User: The target is a bacterial ArsR family transcriptional regulator.

Target sequence: MIEKVIQALSEPKRREILQLVYEKELTSSSIASNFEISAPAISQHLKVLEGAGLVIVRKEGTKRYYGFKKEGFAELKQFIDHF

Starting minibinder: PPRPLSPEEEAEDERIAEAIRRKVARRRPDLADYVADFALFLLRLMRAHGEEEEAIGYLRRAAQ

Predicted complex (target, then binder):
């Protein structure tokens, strides 16, 4: 839903995370190392992004990899198409 | 790594986002700024990563 996407993108840190994972999947610890904030804070941001459909989680063994999910553009397109 | 955008590309993306804002504001003024910001973010992100042709082409047309 467009409202969830809008809410997810209202926080600048979450936009920075999306830029970071656009071309390359990263673990939460790798993402956290790019910012000066706690690992729990990064995990919370990732949960919001996942709930909005903006990141894809791929499990490999015991590790979780986060990547950009292009459905965000589809949500915008569908919203604009109703006008 | 993402490429820097030219001033011309940045200006175009801002014009597209503003046109989208005005279109949305006609019926949903409560969402217009948010949707425009979202569109601008996606435009700049996709353009910086070389995935601009199809997605940006659509947004140009939709902004008309």
């Amino acid at each position: 839903m467009i409202e969830k996407v809008i809410q997810a993108l209202s926080e600048p840190k979450r936009r920075e995370i999306l830029q970071l994972v656009y071309e390359k999947e990263l673990t939460s610890s790798s993402i956290a190392s790019n910012f000066e904030i706690s690992a729990p804070a990064i995990s919370q941001h990732l949960k919001v992004l996942e709930g909005a459909g903006l990141v894809i989680v791929r499990k490999e063994g015991t590790k979780r990899y986060y990547g950009f999910k292009k459905e965000g553009f589809a949500e915008l397109k569908q919203f604009i198409d109703h006008f | 790594p993402p490429r820097p955008l030219s001033p011309e590309e940045e200006a175009e993306d801002e014009r597209i986002a503003e046109a989208i804002r005005r279109k949305v504001a006609r019926r949903r003024p409560d969402l217009a700024d948010y949707v425009a910001d979202f569109a601008l973010f996606l435009l700049r992100l996709m353009r910086a990563h070389g995935e601009e042709e199809e997605a940006i082409g659509y947004l140009r047309r939709a902004a008309q």

Model: Every structure and binding effect here is a computed estimate, untested by experiment.

User: The first mutant is L31Y + F38Q + M46F. The binder's Leu31 touches the target's Phe79, its Phe38 touches Ile2, Val5, Leu9 and Leu76, and its Met46 touches Phe73. Which way does predicted affinity move?

Model: It stays about level, so the starting design remains the incumbent. Tyr31 adds Ile6 and a hydrogen bond to Glu3 on the target. Gln38 keeps Leu9 and hydrogen-bonds to the Ile6 backbone, while Phe46 reaches Tyr22, Phe68 and Phe73. These gains may offset the hydrophobic contacts lost with Phe38.

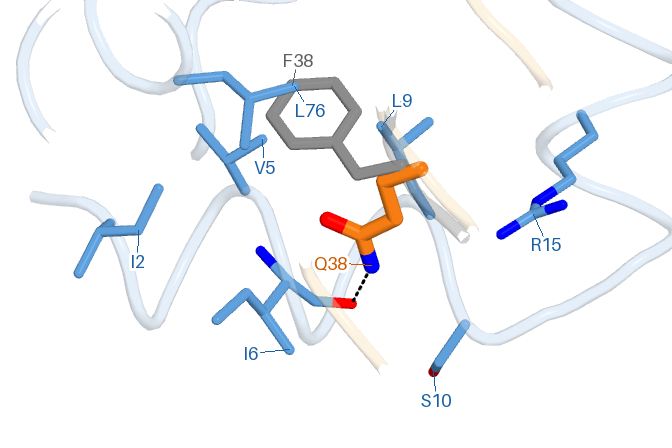
F38Q near target Ile2, Val5, Ile6, Leu9 and Leu76, with the old side chain gray, the new one orange and target residues blue. Each close-up shows one of several predicted models, with close polar atoms joined by dashes; a bond that most other predictions lack is treated as absent in the text.

User: Can L31Y + F38Q alone, replacing the same leucine and phenylalanine, be regarded as beneficial?

Model: No, it is predicted to be detrimental. Tyr31 touches the target's Glu3 and Ile6, and Gln38 touches Ile6 and Leu9, but neither forms its hydrogen bond. Only M46F separates this from the previous mutant, so Phe46 appears useful in this setting.

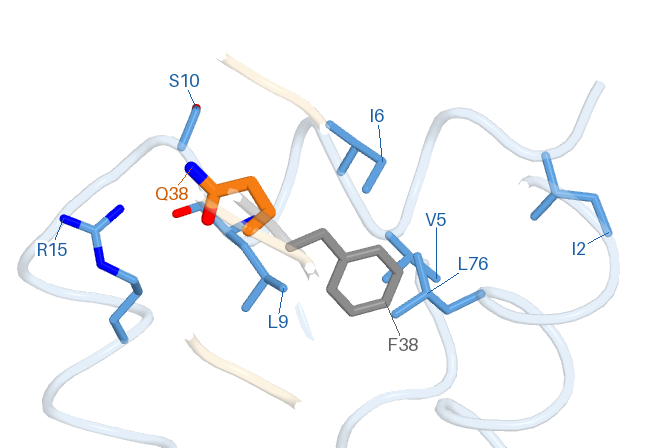
F38Q beside target Ile6, Leu9 and Leu76.

User: Next is K23R + F41R + E51M. Binder Lys23 touches target Phe83, Phe41 lies against Arg15, Leu18 and Gln19, and Glu51 bonds to Tyr22 and Lys70. Which is predicted to bind more tightly, mutant or incumbent?

Model: The incumbent, by a wide predicted margin. The mutant has no reliable modelled placement. Putting arginine beside target Arg15 and removing the salt bridge to Lys70 could both hurt.

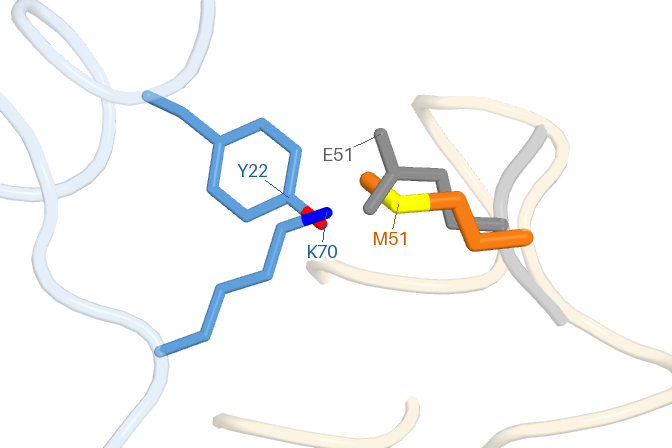
E51M laid onto the earlier design's pose, near target Tyr22 and Lys70.

User: What is your verdict on M46W + A62V? Binder Met46 contacts target Phe73, and Ala62 just grazes Ile80.

Model: A predicted help, and this becomes the incumbent. Trp46 keeps the Phe73 contact, and Val62 now rests against Ile80. Larger nonpolar side chains probably cover this hydrophobic surface better, though either mutation could be responsible.

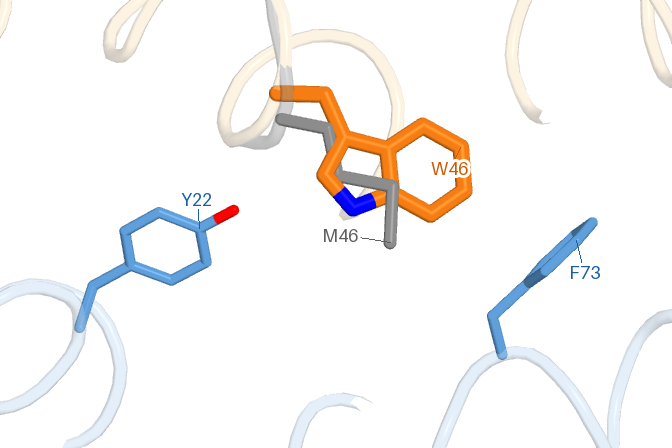
M46W beside target Tyr22 and Phe73.

User: Where does computed affinity go with F38Q + W46F + Y58D? Binder Phe38 still occupies its hydrophobic patch, Trp46 touches target Phe73, and Tyr58 touches Phe73 and Lys77 while hydrogen-bonding to Asp81.

Model: Upward in the predictions, making this the incumbent. Gln38 hydrogen-bonds to the target's Ile6 backbone, Phe46 meets Tyr22 and Phe68, and Asp58 forms a salt bridge with Lys77. Binder Asp37 also pairs with target Arg15. Charge matching and aromatic packing plausibly contribute, but Gln38's mixed showing leaves its own value unclear.

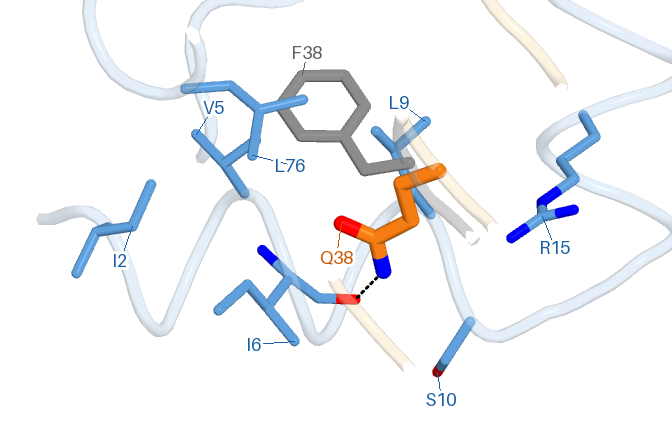
F38Q with target Ile6, Leu9 and Arg15.

User: Is V35Y + D37Y + F41Q beneficial? Binder Val35 touches target Phe79 and Ile80, Asp37 pairs with Arg15, and Phe41 covers Arg15, Leu18 and Gln19.

Model: No, it is predicted to be strongly detrimental, and no dependable pose emerges. Losing a salt bridge and the Phe41 ring, while adding bulk at binder position 35, may disrupt the central helix's fit.

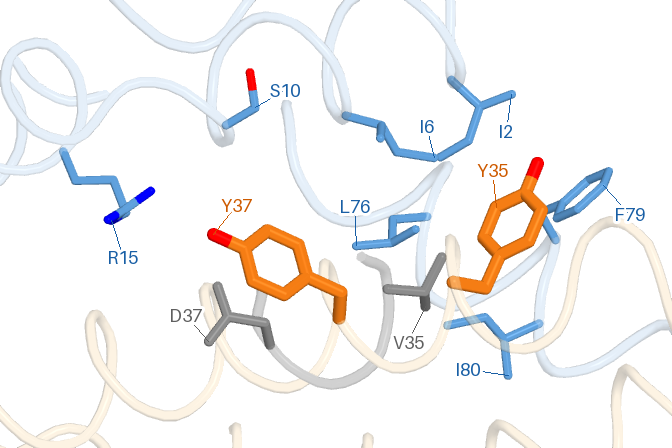
V35Y and D37Y near target Ile6, Arg15, Phe79 and Ile80.

User: Compare R27I + D37N + F41Q with the incumbent. Binder Arg27 touches target Phe83 and hydrogen-bonds to the His82 backbone, while Asp37 and Phe41 both engage Arg15.

Model: The incumbent is expected to bind far more tightly. Ile27 keeps only Phe83, and Asn37 has no stable partner. Gln41 hydrogen-bonds to target Arg15 but gives up Leu18 and Gln19. That bond seems poor compensation for the lost charge pairing and packing.

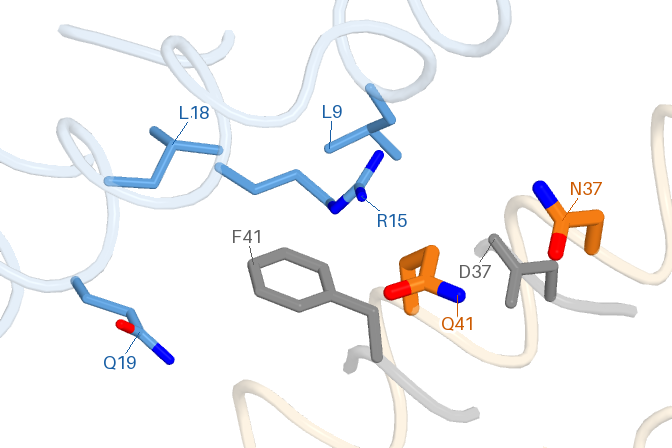
F41Q and D37N near target Arg15, Leu18 and Gln19.

User: Is I20Q + R28M a help, a hindrance or neither? Binder Ile20 touches target Ile80, and Arg28 touches Phe83.

Model: A major hindrance, as modelled. Gln20 still meets Ile80, and Met28 adds Phe79 to Phe83, so the contacts do not explain the drop. Polar glutamine may be a poor neighbour for target Ile80.

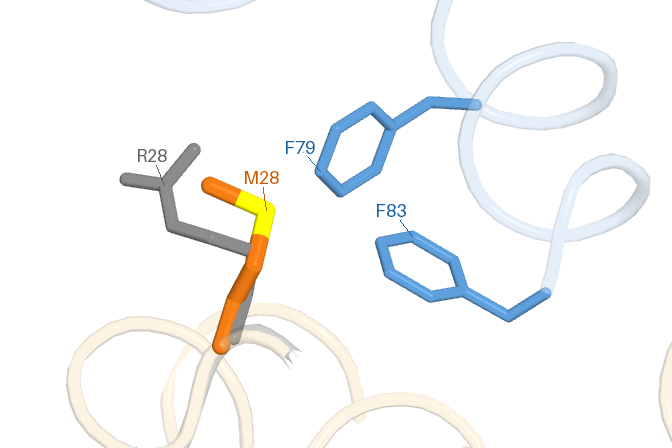
R28M beside target Phe79 and Phe83.

User: Which way does V24P + F46G move modelled affinity? Binder Val24 touches target Phe83, and Phe46 touches Tyr22 and Phe68.

Model: Sharply downward, by prediction. Pro24 keeps Phe83, but binder Lys23 and Arg27 lose it, and Gly46 holds no lasting contact. Proline probably distorts the first helix, while glycine removes aromatic packing and may loosen the second.

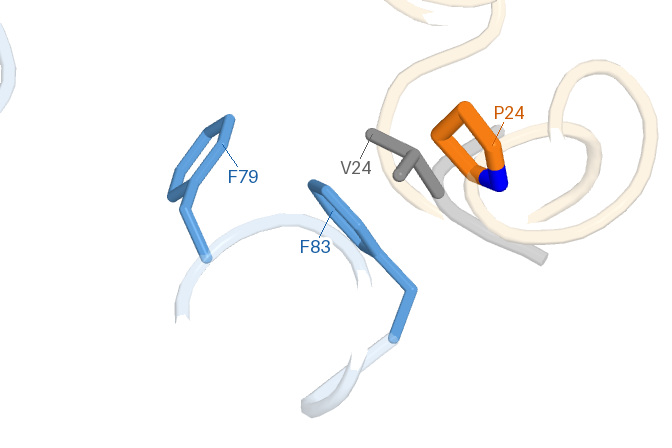
V24P beside target Phe79 and Phe83.

User: Is D37W + V62K expected to benefit binding? Binder Asp37 pairs with target Arg15, and Val62 touches Ile80 and Asp81.

Model: No, the predicted harm is large. Trp37 lies against Arg15 without a salt bridge. Lys62 forms one with Asp81, but also sits by the target's nonpolar Ile80 and positive Lys77. The new charge pair apparently cannot repay the lost one and those less suitable surroundings.

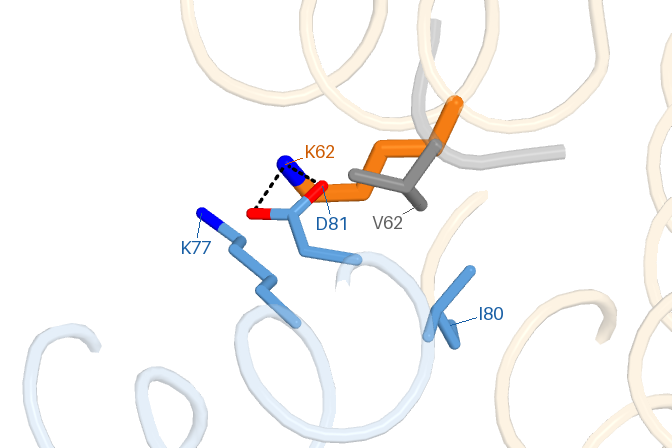
V62K among target Lys77, Ile80 and Asp81.

User: Which is expected to bind more tightly, I20W + H49V or the incumbent? Binder Ile20 touches target Ile80, and His49 touches Tyr22 and hydrogen-bonds to Glu23.

Model: The incumbent, by far, in the models. Trp20 reaches target Leu76 as well as Ile80, but Val49 retains only Tyr22, and binder Phe46 loses Phe68. Valine cannot supply the hydrogen bond, and tryptophan's bulk may disturb the fit.

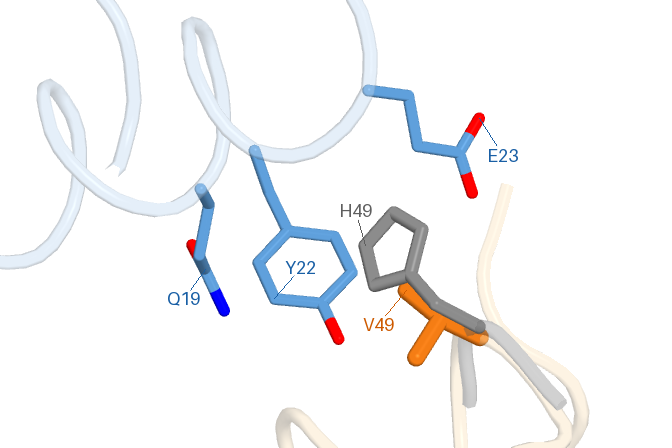
H49V near target Gln19, Tyr22 and Glu23.

User: What is your verdict on L31Y + E52D? Binder Leu31 touches target Ile6 and Phe79, while Glu52 has no regular partner.

Model: A predicted help, and it takes over as incumbent. Tyr31 keeps both contacts and hydrogen-bonds to target Glu3, while Asp52 takes over the Lys70 salt bridge from binder Glu51. Tyrosine may suit a spot where nonpolar surface meets an acid, but its earlier mutants brought no gain, so context or Asp52 could be decisive.

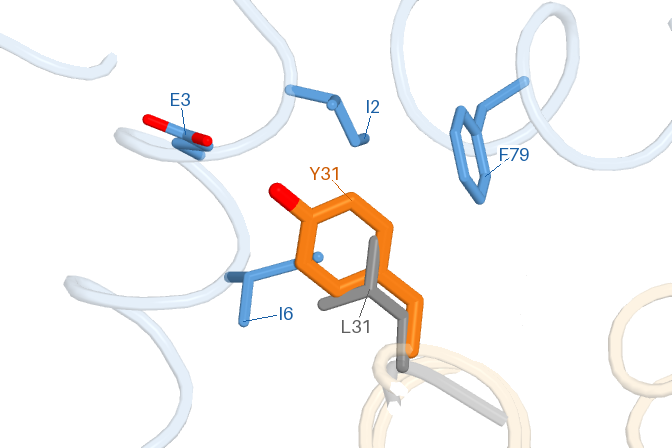
L31Y with target Glu3, Ile6 and Phe79.

User: How does computed affinity respond to I20N + R28Q? Binder Ile20 rests on target Ile80, and Arg28 on Phe83.

Model: It is predicted to fall steeply. Asn20 keeps Ile80 and Gln28 adds Phe79, but binder Asp52 loses its bridge to target Lys70. Amides may suit this hydrophobic patch poorly, although the separate effects are unresolved.

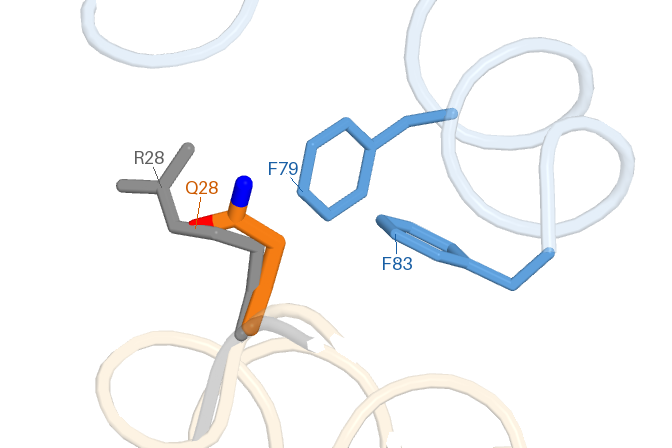
R28Q beside target Phe79 and Phe83.

User: Can K23Y + R27A be called beneficial? Binder Lys23 and Arg27 both touch target Phe83, and Arg27 hydrogen-bonds to the His82 backbone.

Model: No, it is computed to be very detrimental. Both replacements touch Phe83, and Tyr23 hydrogen-bonds to its backbone, but the His82 bond disappears. Long, positive side chains may fit best at this end of the target helix, where backbone carbonyls are exposed.

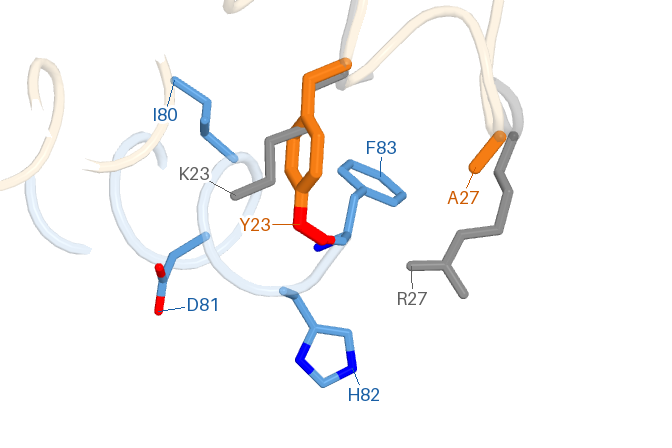
K23Y and R27A near target His82 and Phe83.

User: How does K23L + R27I + F41L compare with the incumbent? It replaces that same basic pair, plus the binder ring covering target Arg15, Leu18 and Gln19.

Model: The incumbent is predicted to bind much better, and the mutant's placement is uncertain. Nonpolar character alone seems insufficient, since these replacements offer neither arginine's hydrogen bonding nor phenylalanine's broad face.

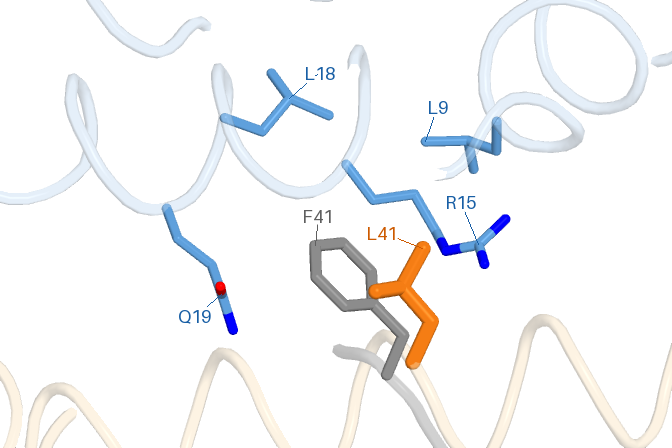
F41L near target Arg15, Leu18 and Gln19.

User: Does R28N + G50P + L59I help or hinder? Binder Arg28 touches target Phe83, Gly50 has no consistent contact, and Leu59 only brushes Lys77 and Ile80.

Model: It hinders greatly, according to the predictions. Asn28 touches Phe79 and Phe83, while Pro50 and Ile59 have no steady partners. The contacts explain little, though proline might strain the binder's loop. Every mutant replacing Arg28 has fared badly, but always with other mutations.

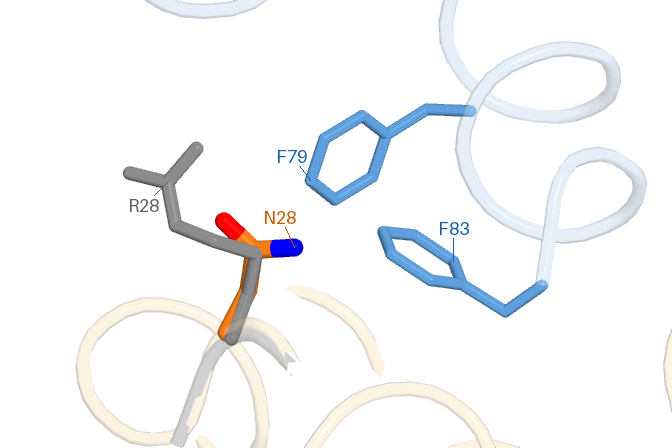
R28N beside target Phe79 and Phe83.

User: In which direction does L45Y + F46I shift predicted affinity? Binder Leu45 and Phe46 both touch target Tyr22 and Phe68, and Leu45 also meets Gln19.

Model: Far downward, as modelled, with no trustworthy pose. Tyrosine may crowd the space leucine fills, while the shorter, branched isoleucine may not reach the target's rings.

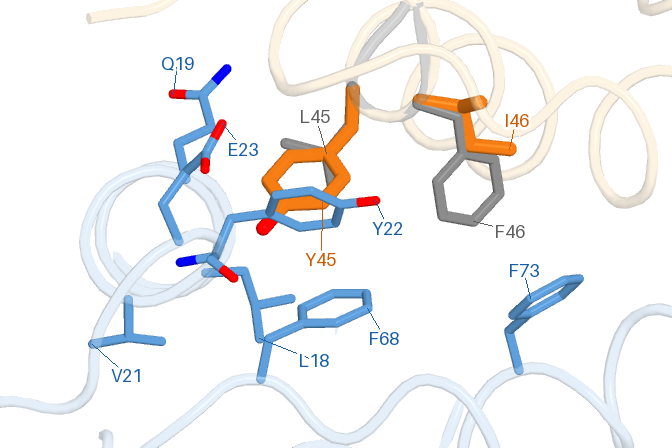
L45Y and F46I laid onto the earlier design's pose, near target Gln19, Tyr22, Phe68 and Phe73.

User: Is V35Y + A39N beneficial? Binder Val35 touches target Leu76, Phe79 and Ile80, and Ala39 has no persistent contact.

Model: No, it is expected to weaken binding greatly. Tyr35 adds target Ile2 and Ile6, and Asn39 meets Leu76, but binder Arg28 loses Phe83 and Phe46 loses Phe68. Extra bulk may wedge the helices apart, and asparagine puts a polar group against leucine.

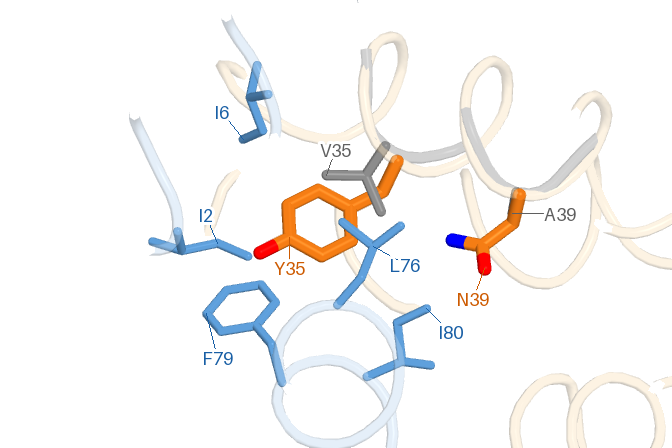
V35Y and A39N among target Ile2, Ile6, Leu76, Phe79 and Ile80.

User: Which design is best overall?

Model: The one carrying L31Y + F38Q + M46F + E52D + Y58D + A62V. It has a confidently modelled interface and is predicted to bind far better than the start.

Final sequence: PPRPLSPEEEAEDERIAEAIRRKVARRRPDYADYVADQALFLLRLFRAHGEDEEAIGDLRRVAQ

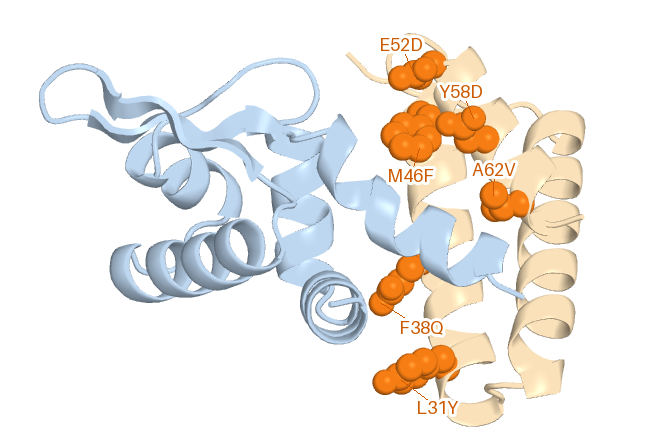
The whole final complex, with the target pale blue, the binder pale orange and side chains that differ from the start as orange spheres.

User: What does this target want from a binder?

Model: The predictions favor snug nonpolar packing bordered by matched polar groups, although combined mutations leave most individual roles inferred. The binder's second helix carries much of the interface, with Phe41 against target Arg15, Leu18 and Gln19, Leu42 against Phe73, and Leu45 and Phe46 against Tyr22 and Phe68. Compact hydrophobic residues at binder positions 20, 24, 35 and 62 cover the target's stretch from Leu76 to Phe83, with long, basic side chains at 23, 27 and 28 around Phe83.

They also favor acids at binder positions 37, 52 and 58, facing target Arg15, Lys70 and Lys77. Binder Tyr31, Gln38 and His49 supply hydrogen bonds to target Glu3, the Ile6 backbone and Glu23, though Tyr31 and Gln38 appear to depend on context.

The predictions argue against losing Asp37 or the Phe41 ring, enlarging binder positions 35 or 45 to tyrosine, placing amides at 20, and putting proline or glycine into the contacting helices. Extra contacts alone are a poor guide, since several mutants gain them and are still predicted to bind much worse.